The target is a response regulator from Methanoregula, possibly a single domain of the protein.

Target sequence: MAKVLIIEDSSFQRKILSEILTESGFEVILTENGREGIERTEQLKPDLIITDLLMPDVNGFQVLEALRAKKLNVPVIIVTSDIQKTTALRCRDLGAHAVLNKPVNKDQVLSAVRDAIRVQ

Starting nanobody, numbered sequentially along the chain: QVQLVESGGGLVQAGGSLRLSCAASGIPFKKYNAAWYRQDPGKQRALVARILQGDIAEYDDSVKGRFTISRDNAKNTVHLQMNSLKPEDTAVYYCNAITDSEGANYWGQGTQVTVSS

Predicted complex (target, then binder):
Amino acid sequence: MAKVLIIEDSSFQRKILSEILTESGFEVILTENGREGIERTEQLKPDLIITDLLMPDVNGFQVLEALRAKKLNVPVIIVTSDIQKTTALRCRDLGAHAVLNKPVNKDQVLSAVRDAIRVQ
Amino acid sequence: QVQLVESGGGLVQAGGSLRLSCAASGIPFKKYNAAWYRQDPGKQRALVARILQGDIAEYDDSVKGRFTISRDNAKNTVHLQMNSLKPEDTAVYYCNAITDSEGANYWGQGTQVTVSS
Repeated sequence: MAKVLIIEDSSFQRKILSEILTESGFEVILTENGREGIERTEQLKPDLIITDLLMPDVNGFQVLEALRAKKLNVPVIIVTSDIQKTTALRCRDLGAHAVLNKPVNKDQVLSAVRDAIRVQ
Repeated sequence: QVQLVESGGGLVQAGGSLRLSCAASGIPFKKYNAAWYRQDPGKQRALVARILQGDIAEYDDSVKGRFTISRDNAKNTVHLQMNSLKPEDTAVYYCNAITDSEGANYWGQGTQVTVSS
């Protein structure tokens, strides 16, 4: 069972993502901020991370940078309200697998997750 | 120079209401995600409510239906209307504004909310 780690400071958004993923057979790890997300990634070695981009303190760019610095090869899906093309390019330059714009729907999330995990 | 200034905190009896305000200078709030966070002693700040650039609001489950976040672009302010207050709502509340890939992230100084039983 693939393990997906979620980094999201909104309890409502964490609940929505958790329900989408668990209903589709994924194990979900919930974290509330970027620092916790990085720590739990090291500890639990998830198959995938979904992270919000615009978070205070440790943001999604810093999550991507930390994973690279720690040589953690976990694919990352960014979810953001920022629709600028430069934001998406920067995320991909930092190694993000995909960038999704809020609001996201179930089909968008599952498509990106399955693509990133390469279920075979 | 960017400054966020909170006001409207104070002491209130359970069941009462407060309206928090956050006035911004140096940034146009309409171009930011604006949020209220709370901090309990010894804990990290936790999201209470957020209003996105498109004026979509997100709420923590514990405050949904009781609190309302709103934005007044003409006054460059963000508000948190806090109704049906409970002693558990006692905390320091911080205003936050964050935008784009450059990591622009601003905090207010915090305002105390105390709800007595």

All structures and outcomes described here are computed, and none comes from a binding measurement.

The first design, Glu58Gln + Tyr59Met, is expected to reduce affinity sharply. In the starting nanobody, Glu58 of CDR2 forms a salt bridge with target Lys102 and rests against target Gln13, though it also lies near the like-charged target Glu8. Binder Tyr59 only grazes target Phe12. The variant cannot be placed reliably on the target. Removing the charge may cost more than it relieves, but either swap could be responsible. The starting nanobody remains the reference, the best design so far.

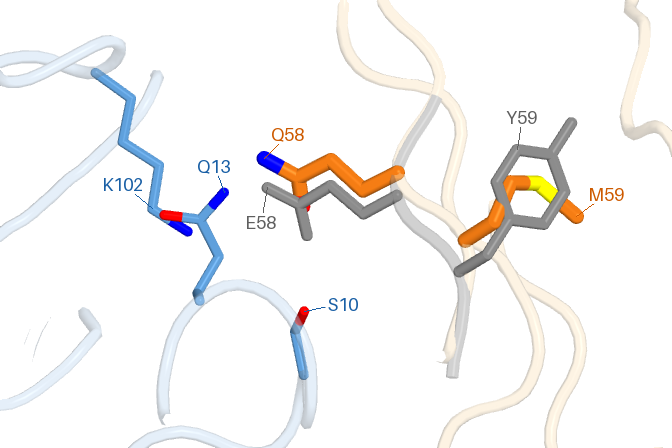
Glu58Gln + Tyr59Met near target Ser10, Gln13 and Lys102, with old side chains in gray, new ones in orange and target residues in blue. Throughout, dashed lines are the polar contacts of just the one model drawn; the text goes by what most predictions agree on, which may be fewer bonds.

With Ile56Arg + Asp100Val, predicted affinity rises greatly. In CDR3, Asp100 skimmed target Leu54, Phe61 and Asp82, whereas valine packs against target Leu53, Leu54 and Phe61. A nonpolar side chain plausibly suits this patch better than a carboxylate, which is costly to strip of water. In CDR2, Ile56 had no lasting partner, and arginine hydrogen-bonds to the backbone of target Ser81. Binder Asn33 loses its bond to that serine, while binder Glu58 gains one. Both swaps enter the reference.

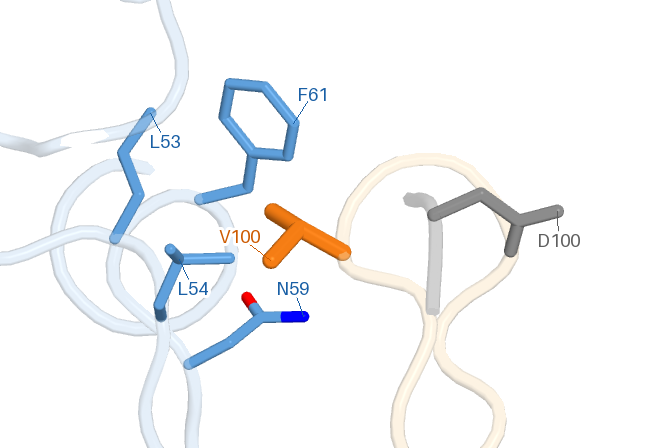
Asp100Val beside target Leu53, Leu54, Asn59 and Phe61, with the old binder laid onto the new pose.

Arg50His + Ile98Ser + Gly103Asn is predicted to diminish binding severely. In the reference, Arg50 of CDR2 forms a salt bridge with target Asp9 and both packs and hydrogen-bonds against target Leu54. Ile98 of CDR3 covers the target's Leu54, Met55 and Pro56 loop, and binder Gly103 just brushes target Asn59. The variant has no dependable pose. Histidine is shorter than arginine and mostly uncharged, and serine is small and polar, so ionic and hydrophobic contacts probably both suffer. The reference stays.

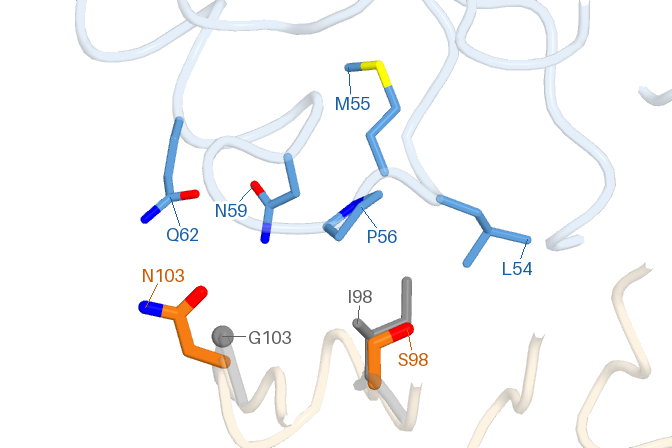
Ile98Ser + Gly103Asn laid onto the earlier design's pose, near target Leu54, Met55, Pro56 and Asn59.

The pair Leu52Tyr + Gln53Thr is computed to be favorable. Leu52 of CDR2 packed against target Ser81 alone, while the broader tyrosine ring also reaches target Leu54, as does binder Asn33 now. Binder Gln53 had only a glancing contact with target Gln84, and threonine has no steady partner. Better coverage of target Leu54 may outweigh the hydrogen bonds lost nearby, including that of binder Glu58 to target Ser81. This design becomes the reference.

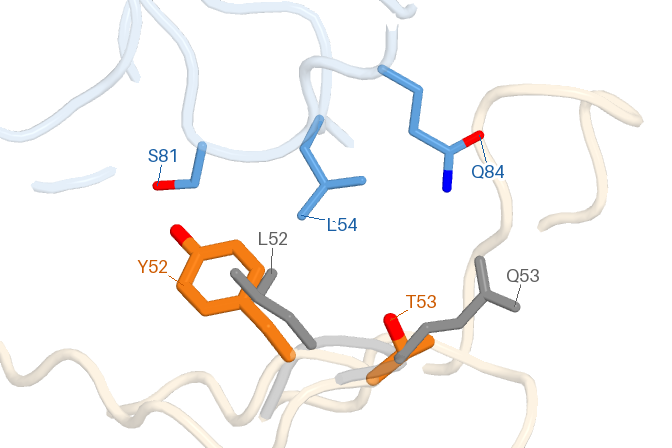
Leu52Tyr + Gln53Thr with target Leu54, Ser81 and Gln84.

Predicted affinity falls steeply with Tyr52Met + Asn96Val + Ile98Tyr. The contacts do not readily explain it. Binder Met52 still touches target Leu54 and Ser81, and Val96 in CDR3 packs on target Pro56, which asparagine only skirted. Binder Tyr98 keeps isoleucine's partners and adds a hydrogen bond to the backbone of target Leu54. Binder Asn33 does leave that leucine, and binder Arg56 loses its bond to target Ser81, but other bonds appear. The swaps are discarded.

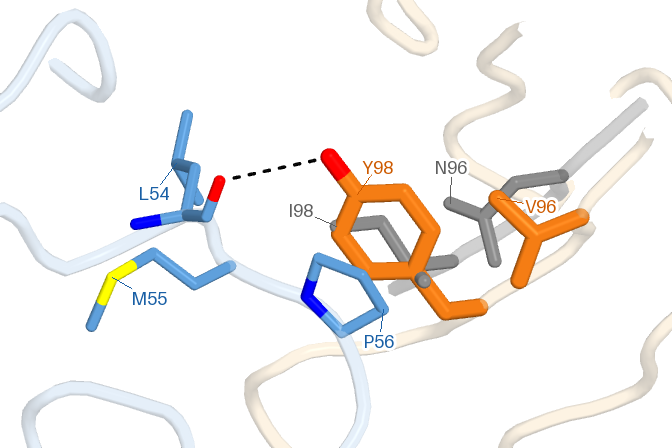
Ile98Tyr + Asn96Val against target Leu54, Met55 and Pro56.

Glu58Asp + Tyr59Val + Gly103Lys is computed to be strongly unfavorable. Binder Glu58 hydrogen-bonds to target Ser10 in the reference, and the shorter aspartate engages target Gln13 instead. Valine at binder position 59 grazes target Phe12 much as tyrosine did. Lys103 in CDR3 brings a positive charge close to target Arg90, a likely source of repulsion. Binder Ile98 also slips off target Pro56, and framework Trp107 loses its hydrogen bond to target Asp57. Nothing is carried forward.

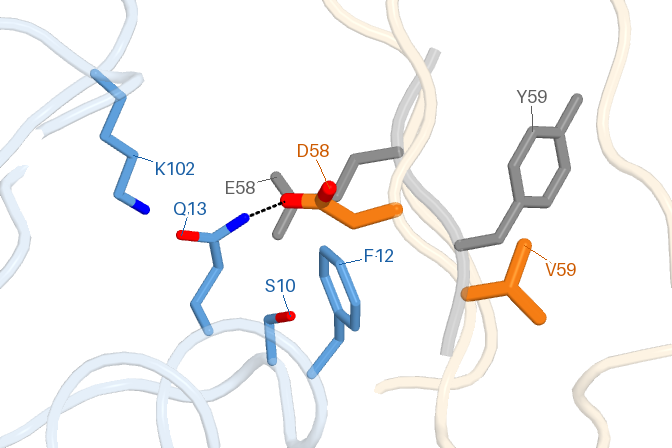
Glu58Asp + Tyr59Val near target Ser10, Phe12, Gln13 and Lys102.

The design Asn33Gly + Glu58Gln is expected to reduce affinity by a wide margin. The binder's Asn33, in CDR1, packs against target Leu54, and glycine has no side chain to do so. Binder Gln58 gives up the hydrogen bond to target Ser10 and only loosely meets target Glu8, Ser10, Gln13 and Lys102. Easing the repulsion from Glu8 apparently does not compensate for these losses, so the reference holds.

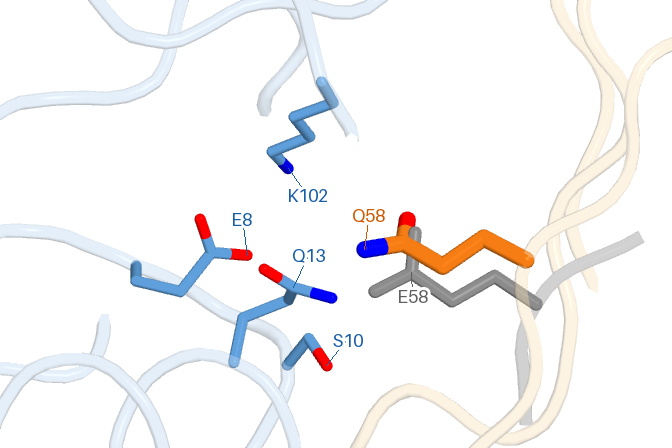
Glu58Gln among target Glu8, Ser10, Gln13 and Lys102.

Thr99Asp + Asn105Ser leaves predicted affinity about level. Both sites are in CDR3. Thr99 had no steady contact, and aspartate merely brushes target Leu54. Serine, like Asn105, packs on target Pro56 and hydrogen-bonds to target Asp57, now through that residue's backbone. Elsewhere, gains at target Pro56 and Asn59 may offset packing lost at target Leu53 and Leu54. The reference is kept.

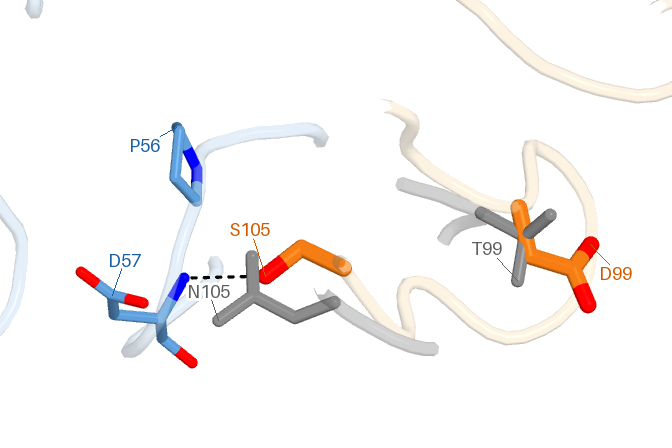
Asn105Ser + Thr99Asp, shown with target Pro56 and Asp57.

Tyr52His + Arg56Glu is predicted to diminish binding. Binder Tyr52 lay firmly against target Leu54 and Ser81, which the smaller, more polar histidine hardly reaches. Binder Arg56 hydrogen-bonded to target Ser81, and glutamate finds no partner. Both swaps loosen CDR2's hold on the same spot, so their shares cannot be separated, and neither is adopted.

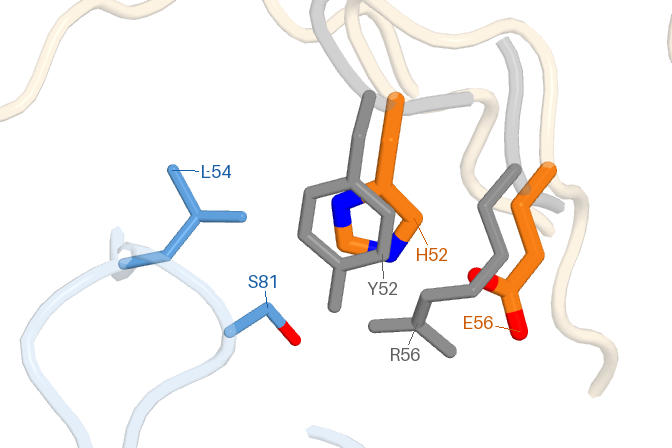
Tyr52His + Arg56Glu beside target Leu54 and Ser81.

For Arg50Thr + Ile98Ser, predicted affinity falls a long way. No trustworthy pose emerges, so only the old contacts offer clues. Threonine cannot reproduce the salt bridge from binder Arg50 to target Asp9, and serine has little of the nonpolar surface that binder Ile98 presents to target Leu54, Met55 and Pro56. The reference is unchanged.

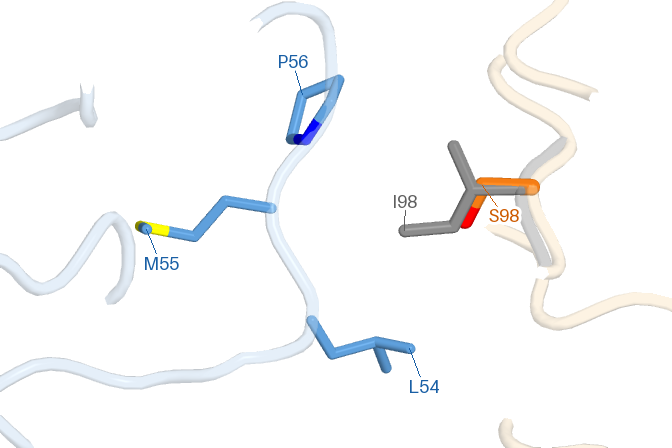
Ile98Ser laid onto the earlier design's pose, with target Leu54, Met55 and Pro56.

Arg50Asn + Tyr59Arg is computed to be highly unfavorable. Here binder Ile98 is intact, yet the modelled complex is again uncertain. Asparagine lacks the charge and length with which binder Arg50 engages target Asp9 and Leu54. That is a plausible cause, although replacing binder Tyr59, at the fringe of target Phe12, may also matter. The design is set aside.

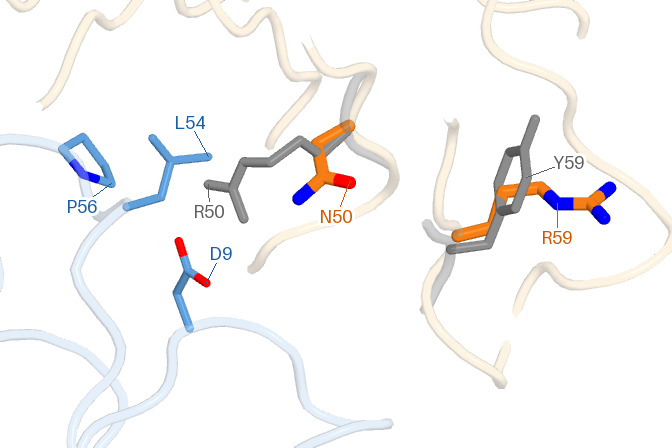
Arg50Asn + Tyr59Arg laid onto the earlier design's pose, near target Asp9, Leu54 and Pro56.

Ala34Val + Ala57Thr + Ser101Gln is predicted to boost binding. Ser101 in CDR3 scarcely reached target Arg90. The longer glutamine hydrogen-bonds to target Thr87 on the same helix, and its backbone bonds to Arg90. Binder positions 34 in CDR1 and 57 in CDR2 have no steady target contact before or after. The new bonds are the visible explanation, though the other swaps could help indirectly by shaping the loops. All three join the reference.

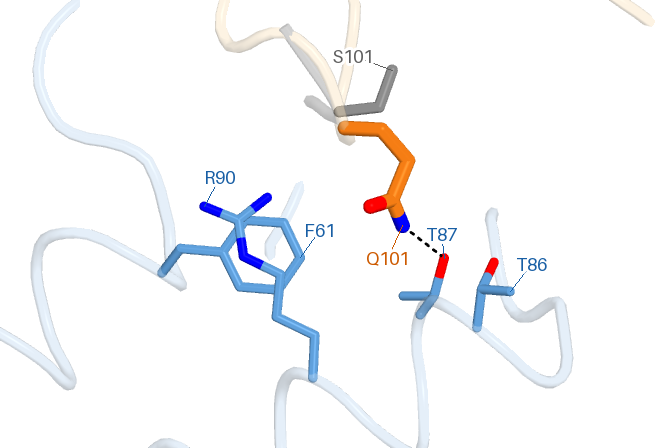
Ser101Gln with target Phe61, Thr86, Thr87 and Arg90.

Arg50His + Ile98Pro + Asn105Tyr is expected to reduce affinity greatly. The variant has no well-defined placement. Besides removing binder Arg50's salt bridge to target Asp9, it puts a backbone-constraining proline where binder Ile98 covers target Leu54 to Pro56. A bulky ring also replaces binder Asn105, which fits against target Pro56 and Asp57. Any of these could be disruptive, and the reference stands.

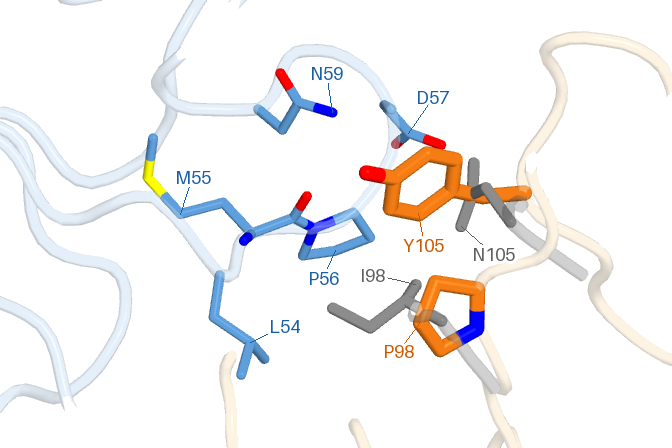
Asn105Tyr + Ile98Pro laid onto the earlier design's pose, along target Leu54, Met55, Pro56, Asp57 and Asn59.

With Tyr59Glu + Asn105Gln, predicted affinity falls sharply. Binder Glu59 loses tyrosine's faint touch on target Phe12. Binder Gln105 still packs on target Pro56 and hydrogen-bonds to the backbone of target Asp57, but binder Ile98 comes away from target Met55 and Pro56. The longer side chain may displace CDR3, or Tyr59 may support the binder's structure in a way its contacts do not reveal. Neither swap is retained.

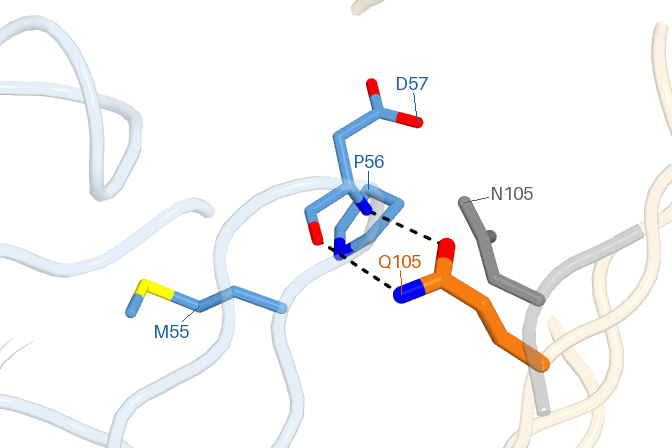
Asn105Gln beside target Met55, Pro56 and Asp57.

Arg56Glu + Gln101Glu is computed to be roughly neutral. Binder Glu101 preserves glutamine's hydrogen bonds, packs on target Thr87 and adds a salt bridge to target Arg90. Meanwhile, target Ser81 loses both its hydrogen bond from binder position 56 and its packing with binder Tyr52. A gain in CDR3 may be cancelling a loss in CDR2, or both effects may be small. The reference stays in place.

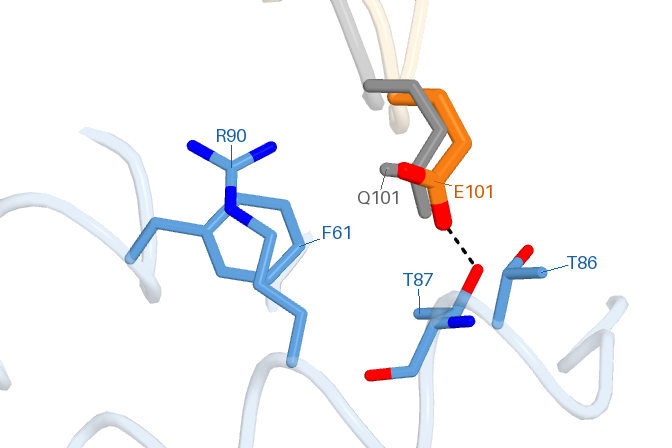
Gln101Glu with target Phe61, Thr86, Thr87 and Arg90.

Arg50His + Arg56Gln + Asn96Met is predicted to diminish binding markedly. In the reference, binder Arg50 pairs with target Asp9, Arg56 bonds to target Ser81, and Asn96 packs on target Pro56. The variant yields no credible pose. Since binder Arg56 has been replaced without such a collapse, suspicion falls more on Arg50His, though Asn96Met cannot be excluded. These swaps are dropped.

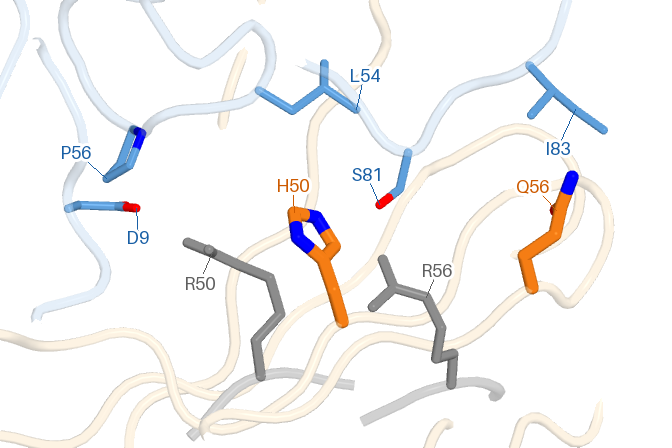
Arg50His + Arg56Gln near target Asp9, Leu54, Pro56 and Ser81.

The best design overall carries Ala34Val + Leu52Tyr + Gln53Thr + Ile56Arg + Ala57Thr + Asp100Val + Ser101Gln. Its predicted affinity is far above that of the starting nanobody, and its interface is modelled with confidence.

Final sequence: QVQLVESGGGLVQAGGSLRLSCAASGIPFKKYNVAWYRQDPGKQRALVARIYTGDRTEYDDSVKGRFTISRDNAKNTVHLQMNSLKPEDTAVYYCNAITVQEGANYWGQGTQVTVSS

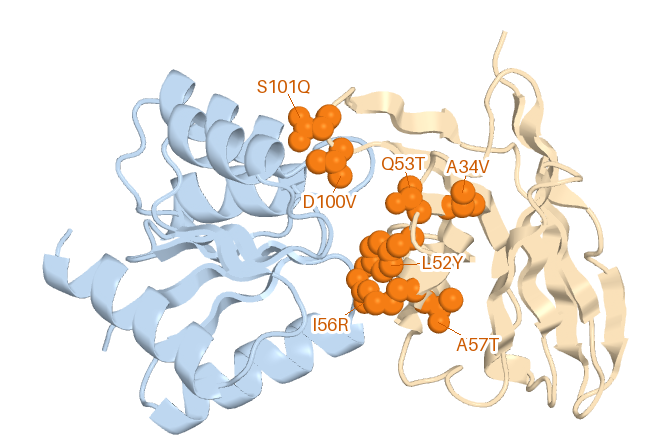
The whole final complex, with the target in pale blue, the binder in pale orange and side chains that differ from the start as orange spheres.

The predictions favor a binder that covers the target's hydrophobic Leu53 to Pro56 loop and neighboring Phe61. Branched nonpolar side chains at binder positions 98 and 100 and tyrosine at 52 supply this packing, helped by binder Asn33 and Asn96. Binder Asn105 and Trp107 pack on target Pro56 and hydrogen-bond to target Asp57, and serine appears tolerable at 105.

Around that patch, the predictions favor arginine at binder position 50 facing target Asp9, and glutamate at 58 reaching target Ser10 and Gln13. The binder's framework, never varied here, adds Tyr37, Leu47, Asp60 and Asp61 along target Asp9 to Phe12. Glutamine or glutamate at binder position 101 suits target Thr87 and Arg90, while Arg56 offers a seemingly less critical bond to target Ser81.

The predictions argue against replacing binder Arg50, Glu58, Tyr59 or Ile98, since every design that did so fared much worse. They also discourage larger side chains at binder position 105, a carboxylate at 100 and a positive charge at 103, near target Arg90. Because every swap came with others, these preferences are inferred from combinations and remain untested one residue at a time.